An aromatic phenylalanine near the end of the target's chain stands out in a largely helical site, where a tyrosine and valines lie among charged side chains. The target is a PCRF domain-containing protein from a Chloroflexota bacterium, possibly just one domain of it. All structures and outcomes here come from computation, and none has been measured.

Target sequence: MTNLNADDQSPEKHPSGDKAQVERYQQLVLEYEKLAAEIDGLLMRNDGGTEEMSDEDYRRYRKLADQRDEVHNQLRHLESILFDDN

Starting minibinder, 74 residues: DERRSEFDEWIEALIRFLKRRIIKLAEKIVKLVERLEENGGNADAIEDLIELIIEYERIFELLERLLKRRRRRR

The predicted pose of the binder on its target:
Amino acid sequence: MTNLNADDQSPEKHPSGDKAQVERYQQLVLEYEKLAAEIDGLLMRNDGGTEEMSDEDYRRYRKLADQRDEVHNQLRHLESILFDDN
Amino acid sequence: DERRSEFDEWIEALIRFLKRRIIKLAEKIVKLVERLEENGGNADAIEDLIELIIEYERIFELLERLLKRRRRRR
Repeated sequence: MTNLNADDQSPEKHPSGDKAQVERYQQLVLEYEKLAAEIDGLLMRNDGGTEEMSDEDYRRYRKLADQRDEVHNQLRHLESILFDDN
Repeated sequence: DERRSEFDEWIEALIRFLKRRIIKLAEKIVKLVERLEENGGNADAIEDLIELIIEYERIFELLERLLKRRRRRR
């Protein structure tokens, strides 16, 4: 009753509500775009590809790509929930 | 009832969000096509273009599902 704070989501309030899942979807898309931009910046510093990357840049690229892929998987899962035709 | 109003608000917010996302994807696709035309095709750029097009089509399908769902609730 006293907790109307949308910014404080406790684990006991499972985010099964449609609004919370939409907000999570929006945040995941923003994170995906951020990771994609970081990857693009890294590629641009290396002539648009991975072939000329130093070992350090390649490890960073691999880390960013793995993170982007994980966010993408979470997006696909959330999309199946939000956009299911019931 | 309050649940119906809440449903309308979140579905409208998501529709607006997907429309903006489609526009951004279309802009990225155009820019990448322009790079390909200038540079004659780079394997990484071609793979990126394919991935953008697939994502564009998928988001467009999601928007169509939401518009159908909104019509059925009305």

On the binder's first helix, Trp10, Leu14, Phe17 and Leu18 cover a patch formed by target Val22, Tyr25, Val29 and Phe83. From the second helix, Leu62 and Leu66 also reach target Phe83, while binder Glu55 and Arg58 pair with target Arg76 and Glu79, respectively. Each step mutates the parent sequence, the best design so far.

## Step 1: Positions 10, 21 and 44

What does W10K+R21V+D44Q do to the starting design?

The modelled interface deteriorates sharply, and the binder has no reliable placement. In the parent sequence, Trp10 hydrogen-bonds to target Asp18 and covers Val22, while binder Arg21 links target Tyr25 and Glu79. Removing these long side chains plausibly matters more than changing binder Asp44, which has no steady partner.

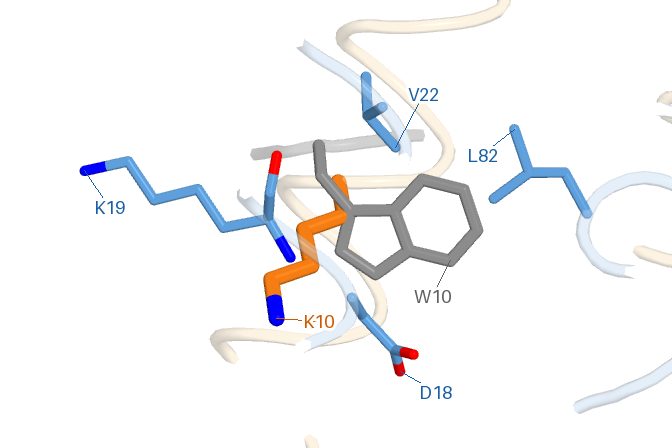
W10K beside target Asp18, Lys19, Val22 and Leu82, with the old side chain gray, the new one orange and target residues blue. Dashes in these pictures mark polar contacts in a single prediction; the text follows the consensus of the predictions, so the two can differ.

## Step 2: Position 13

Does removing a methyl group with A13G matter?

It is predicted to be harmless but brings no gain, so the parent sequence stays. Alanine and glycine alike only graze target Gln26.

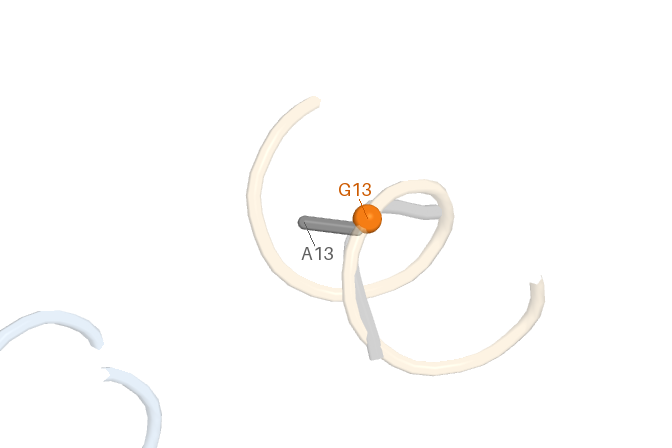
A13G, with the old binder laid onto the new pose.

## Step 3: Positions 13, 14 and 55

How does A13D+L14A+E55D fare?

It is far inferior by the score, with no dependable bound arrangement. Binder Leu14 normally nestles against target Val22, Tyr25 and Phe83, a space alanine probably cannot fill. The new charge near target Gln26, or a shorter acid facing target His72 and Arg76, may also contribute.

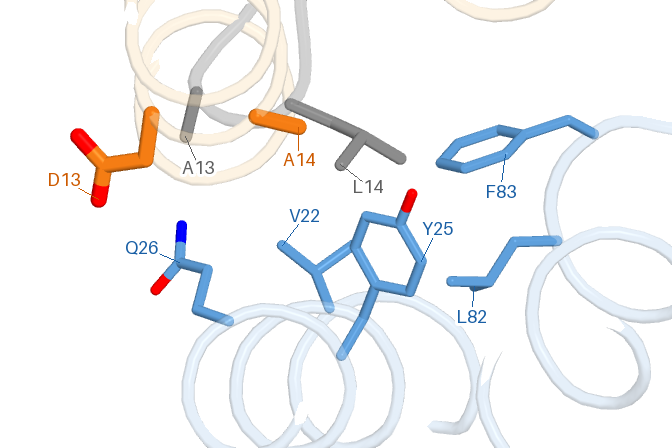
L14A and A13D with target Val22, Tyr25, Gln26 and Phe83.

## Step 4: Positions 24, 44 and 68

What follows from K24H+D44M+K68G?

The modelled interface improves, and this becomes the parent sequence. Where Asp44 had no lasting contact, binder Met44 lies against target Leu43 and Gly49. Binder His24 brushes target Glu33, and binder position 68 remains unengaged. A flexible, nonpolar methionine extending the interface is the likeliest explanation, though it is not tested alone.

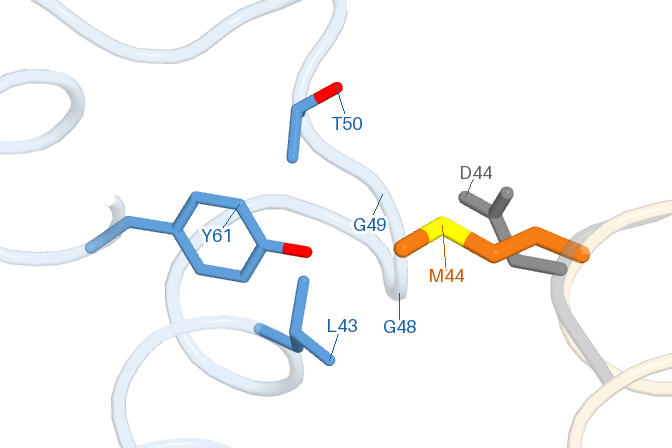
D44M with target Leu43, Gly48, Gly49, Thr50 and Tyr61.

## Step 5: Positions 7, 17 and 21

How does the binder respond to F7Y+F17D+R21K?

The combination is predicted to weaken binding greatly, and no convincing complex emerges. Binder Phe17 had rested on target Tyr25, Gln26 and Val29, where burying a charged aspartate is probably costly. Lysine may also fail to reproduce the polar contacts of binder Arg21.

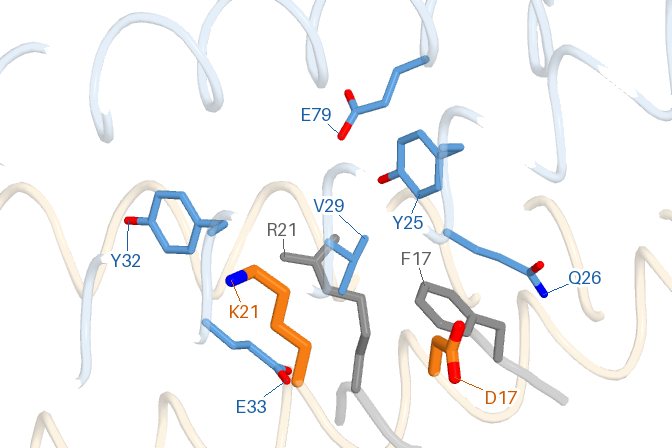
R21K and F17D with target Tyr25, Gln26, Val29 and Glu79.

## Step 6: Position 55

What happens with E55A alone?

It is predicted to be very harmful. Binder Glu55 only skims target His72 in this parent sequence, and alanine holds no contact. Elsewhere, binder Met44 leaves target Leu43, while binder Arg65 gains target Phe83 and Asp84. These changes do not readily explain so large a loss.

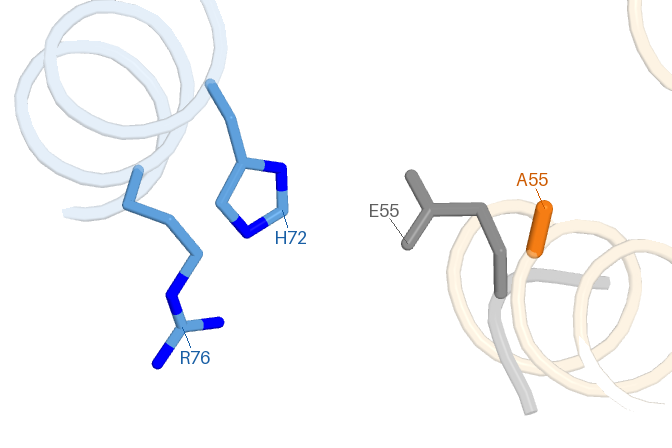
E55A with target His72 and Arg76.

## Step 7: Positions 7, 18 and 59

Where does F7L+L18Y+I59V leave the design?

It ends up far inferior by the score and cannot be placed with confidence. Of the replaced binder residues, only Leu18 is closely engaged, against target Tyr25 and Phe83. A bulkier tyrosine may crowd that spot, although the accompanying mutations could disturb the binder's own packing.

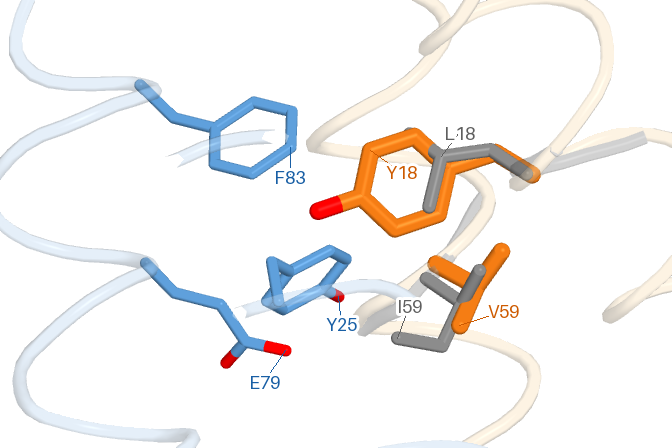
L18Y and I59V laid onto the earlier design's pose, with target Tyr25, Glu79 and Phe83.

## Step 8: Positions 21, 28 and 59

What is the effect of R21H+K28R+I59V?

The modelled interface deteriorates. Binder His21 keeps target Val29 and hydrogen-bonds to Glu33, but gives up arginine's links to target Tyr25 and Glu79. Binder Arg28 lacks lysine's salt bridge to target Glu33, and binder Phe17 slips off target Tyr25. The new bond apparently does not repay these losses.

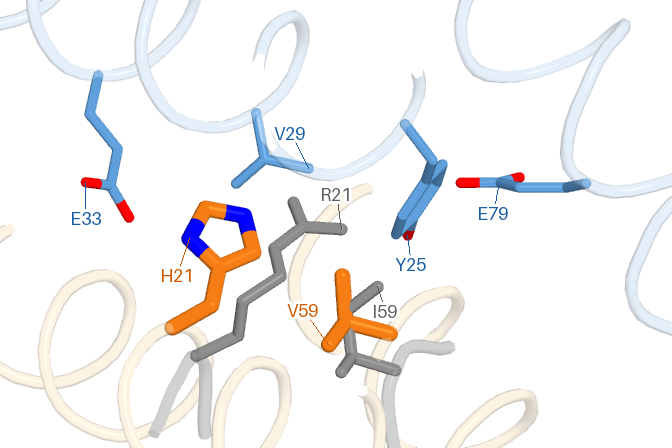
R21H and I59V with target Tyr25, Val29, Glu33 and Glu79.

## Step 9: Position 10

What comes of trading a large ring for a small amide in W10N?

The mutation is predicted to strengthen binding and is carried forward. Tryptophan lay against target Asp18 and Val22, whereas asparagine hydrogen-bonds to the backbone of target Gly17 and touches Lys19. Binder Phe7 and Leu14 also gain contacts along this stretch. A compact polar group seems to suit the place where the target's loop meets its helix.

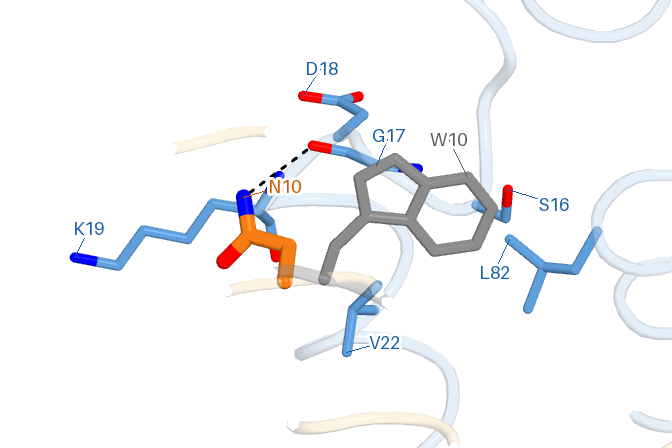
W10N with target Gly17, Asp18, Lys19 and Val22.

## Step 10: Positions 3, 43 and 55

Does R3P+A43R+E55T help or hurt?

It is predicted to be harmful. None of the new residues holds on to the target. Threonine removes a like-charge approach between binder Glu55 and target Glu79, but binder Phe7 loses target Glu12 and His14, and binder Asn10 loses its packing against target Gly17. Proline may unsettle the start of the first helix.

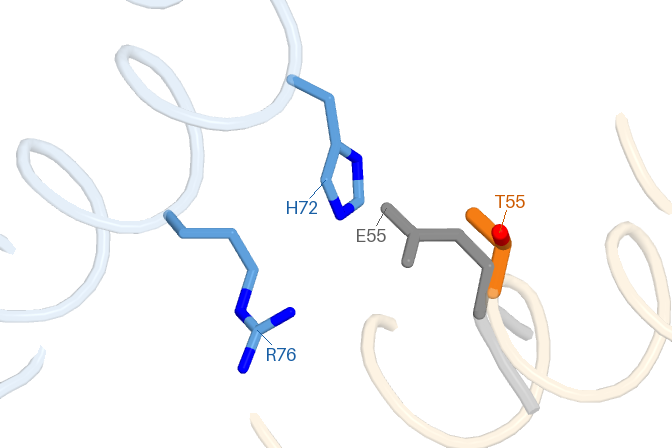
E55T with target His72 and Arg76.

## Step 11: Positions 14, 28 and 62

How does L14D+K28Y+L62T compare with the parent sequence?

By the score it is greatly inferior, and its bound position is uncertain. Both binder leucines had touched target Phe83, and binder Lys28 had paired with target Glu33. Shorter, more polar side chains probably suit the aromatic ring poorly, and tyrosine cannot supply the salt bridge.

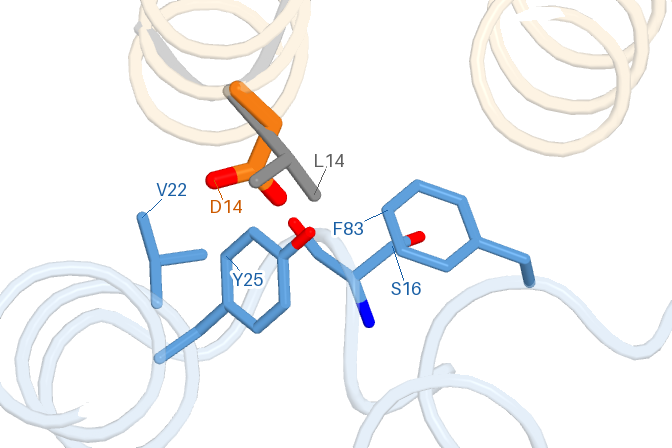
L14D laid onto the earlier design's pose, with target Ser16, Val22, Tyr25 and Phe83.

## Step 12: Positions 6, 21 and 58

What does E6R+R21Y+R58H bring?

The set is predicted to be helpful and joins the parent sequence. Binder Tyr21 keeps target Val29 and hydrogen-bonds to Glu33, replacing arginine's links to target Tyr25 and Glu79. Binder His58 hydrogen-bonds to target Arg76 and Glu79, plausibly easing the repulsion between the old arginine and Arg76. Binder Arg6 has no steady partner. The individual contributions cannot be separated.

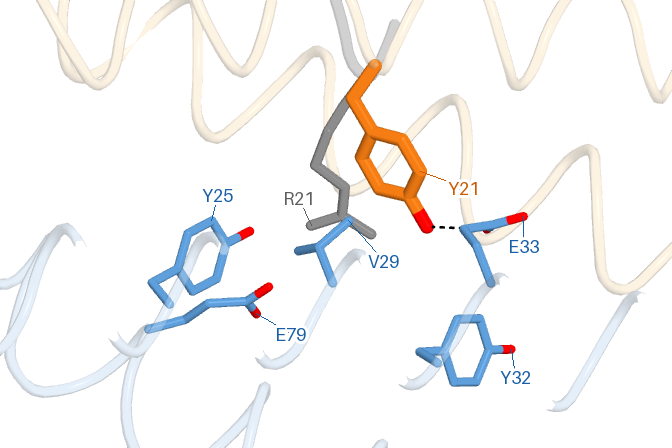
R21Y with target Tyr25, Val29, Glu33 and Glu79.

## Step 13: Positions 10, 21 and 25

What do the related side chains of N10Q+Y21F+L25I do?

The modelled interface deteriorates severely, and the binder shifts. Lacking a hydroxyl, binder Phe21 still touches target Val29 and Glu33 but loses the hydrogen bond. Binder Gln10 trades target Val22 for Asp18, and binder Arg35 lets go of target Asp40 and Met44. The hydroxyl may help align the helix, though it is not the only change.

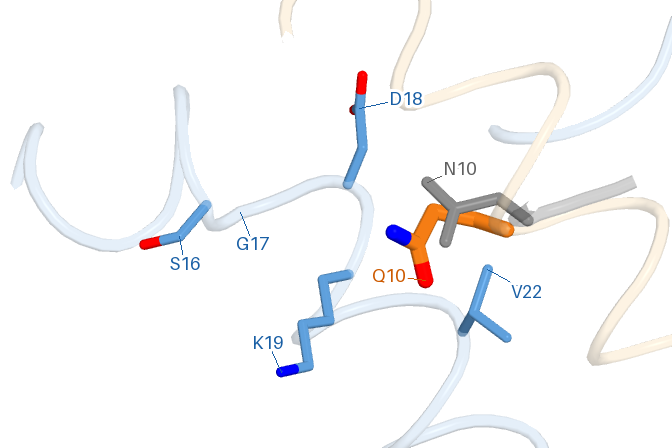
N10Q with target Gly17, Asp18, Lys19 and Val22.

## Step 14: Positions 3, 7 and 17

How does this parent sequence take R3Q+F7L+F17D?

Predicted binding weakens drastically, with no trustworthy docking. Of these binder positions, only 17 had steady partners: target Tyr25, Gln26 and Val29. Together with step 5, this suggests that aspartate cannot stand in for the ring.

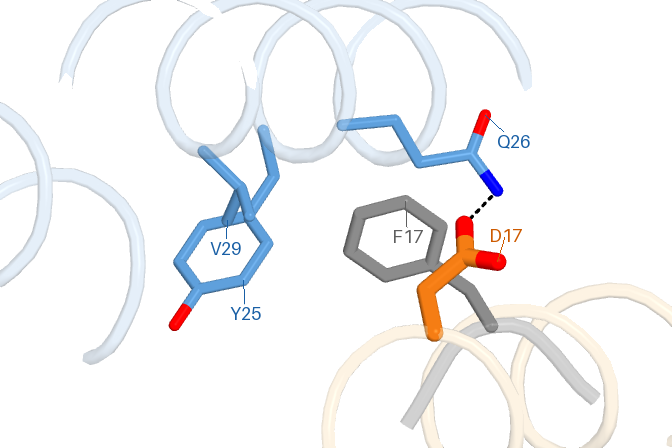
F17D with target Tyr25, Gln26 and Val29.

## Step 15: Positions 10, 14 and 55

What results from adding aromatic rings with N10F+L14F+E55F?

The change is predicted to be strongly harmful. The rings do find partners, with binder Phe55 meeting target Tyr32, His72 and Leu75, but glutamate's polar bonds to target His72 and Arg76 vanish. As the binder moves, its Phe17 loses target Tyr25 and its Leu18 loses target Phe83. The added bulk seems to displace existing packing.

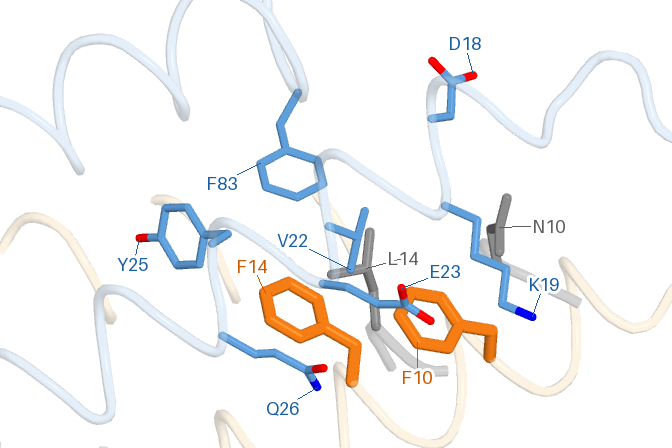
L14F and N10F with target Lys19, Val22, Tyr25, Gln26 and Phe83.

## Step 16: Positions 19, 28 and 42

Does K19T+K28R+N42T make a difference?

It is about level by the score, so the parent sequence is retained. Binder Arg28 preserves the salt bridge to target Glu33, unlike in step 8, and the other mutated positions had little or no contact to lose. Binder Phe17 parts from target Tyr25 without evident cost.

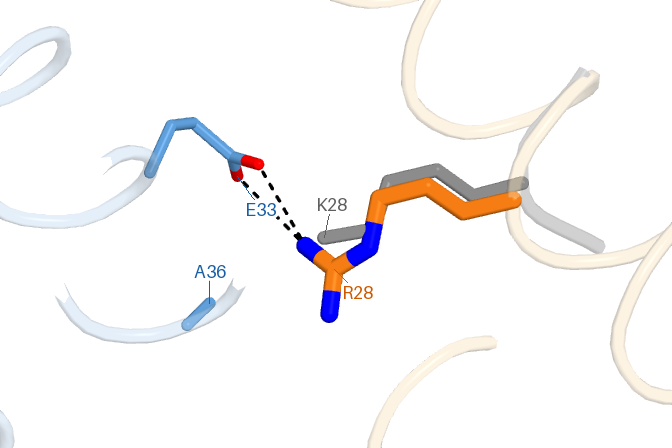
K28R with target Glu33 and Ala36.

## What this target wants

The best design comes from step 12 and is far superior to the start by the score, with a confidently predicted interface. It carries E6R+W10N+R21Y+K24H+D44M+R58H+K68G.

Final sequence: DERRSRFDENIEALIRFLKRYIIHLAEKIVKLVERLEENGGNAMAIEDLIELIIEYEHIFELLERLLGRRRRRR

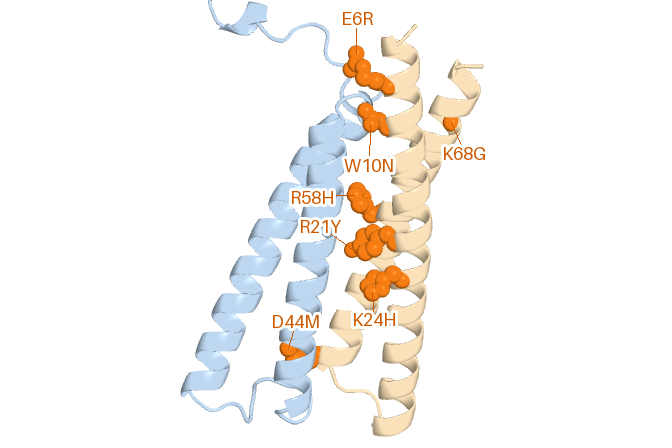
The final complex, with the target pale blue, the binder pale orange and side chains that differ from the start as orange spheres.

The predictions favor a nonpolar center, with binder Leu14, Leu18, Leu62 and Leu66 around target Phe83, and binder Phe17 over target Tyr25 and Val29. Binder Met44 extends the packing to target Leu43.

Around that center, they favor well-placed polar groups. These are a small amide at binder position 10, hydrogen-bonding Tyr21 and His24 plus a positive residue 28 facing target Glu33, and binder Glu55 and His58 facing target His72, Arg76 and Glu79. Binder Arg35 and Arg69 pair with target Asp40 and Asp85, respectively.

The predictions disfavor alanine at binder position 55. With less certainty, because the mutations come in groups, they also argue against aspartate at 14 or 17, losing the hydroxyl of Tyr21, and replacing Leu14 or Leu18 with larger rings.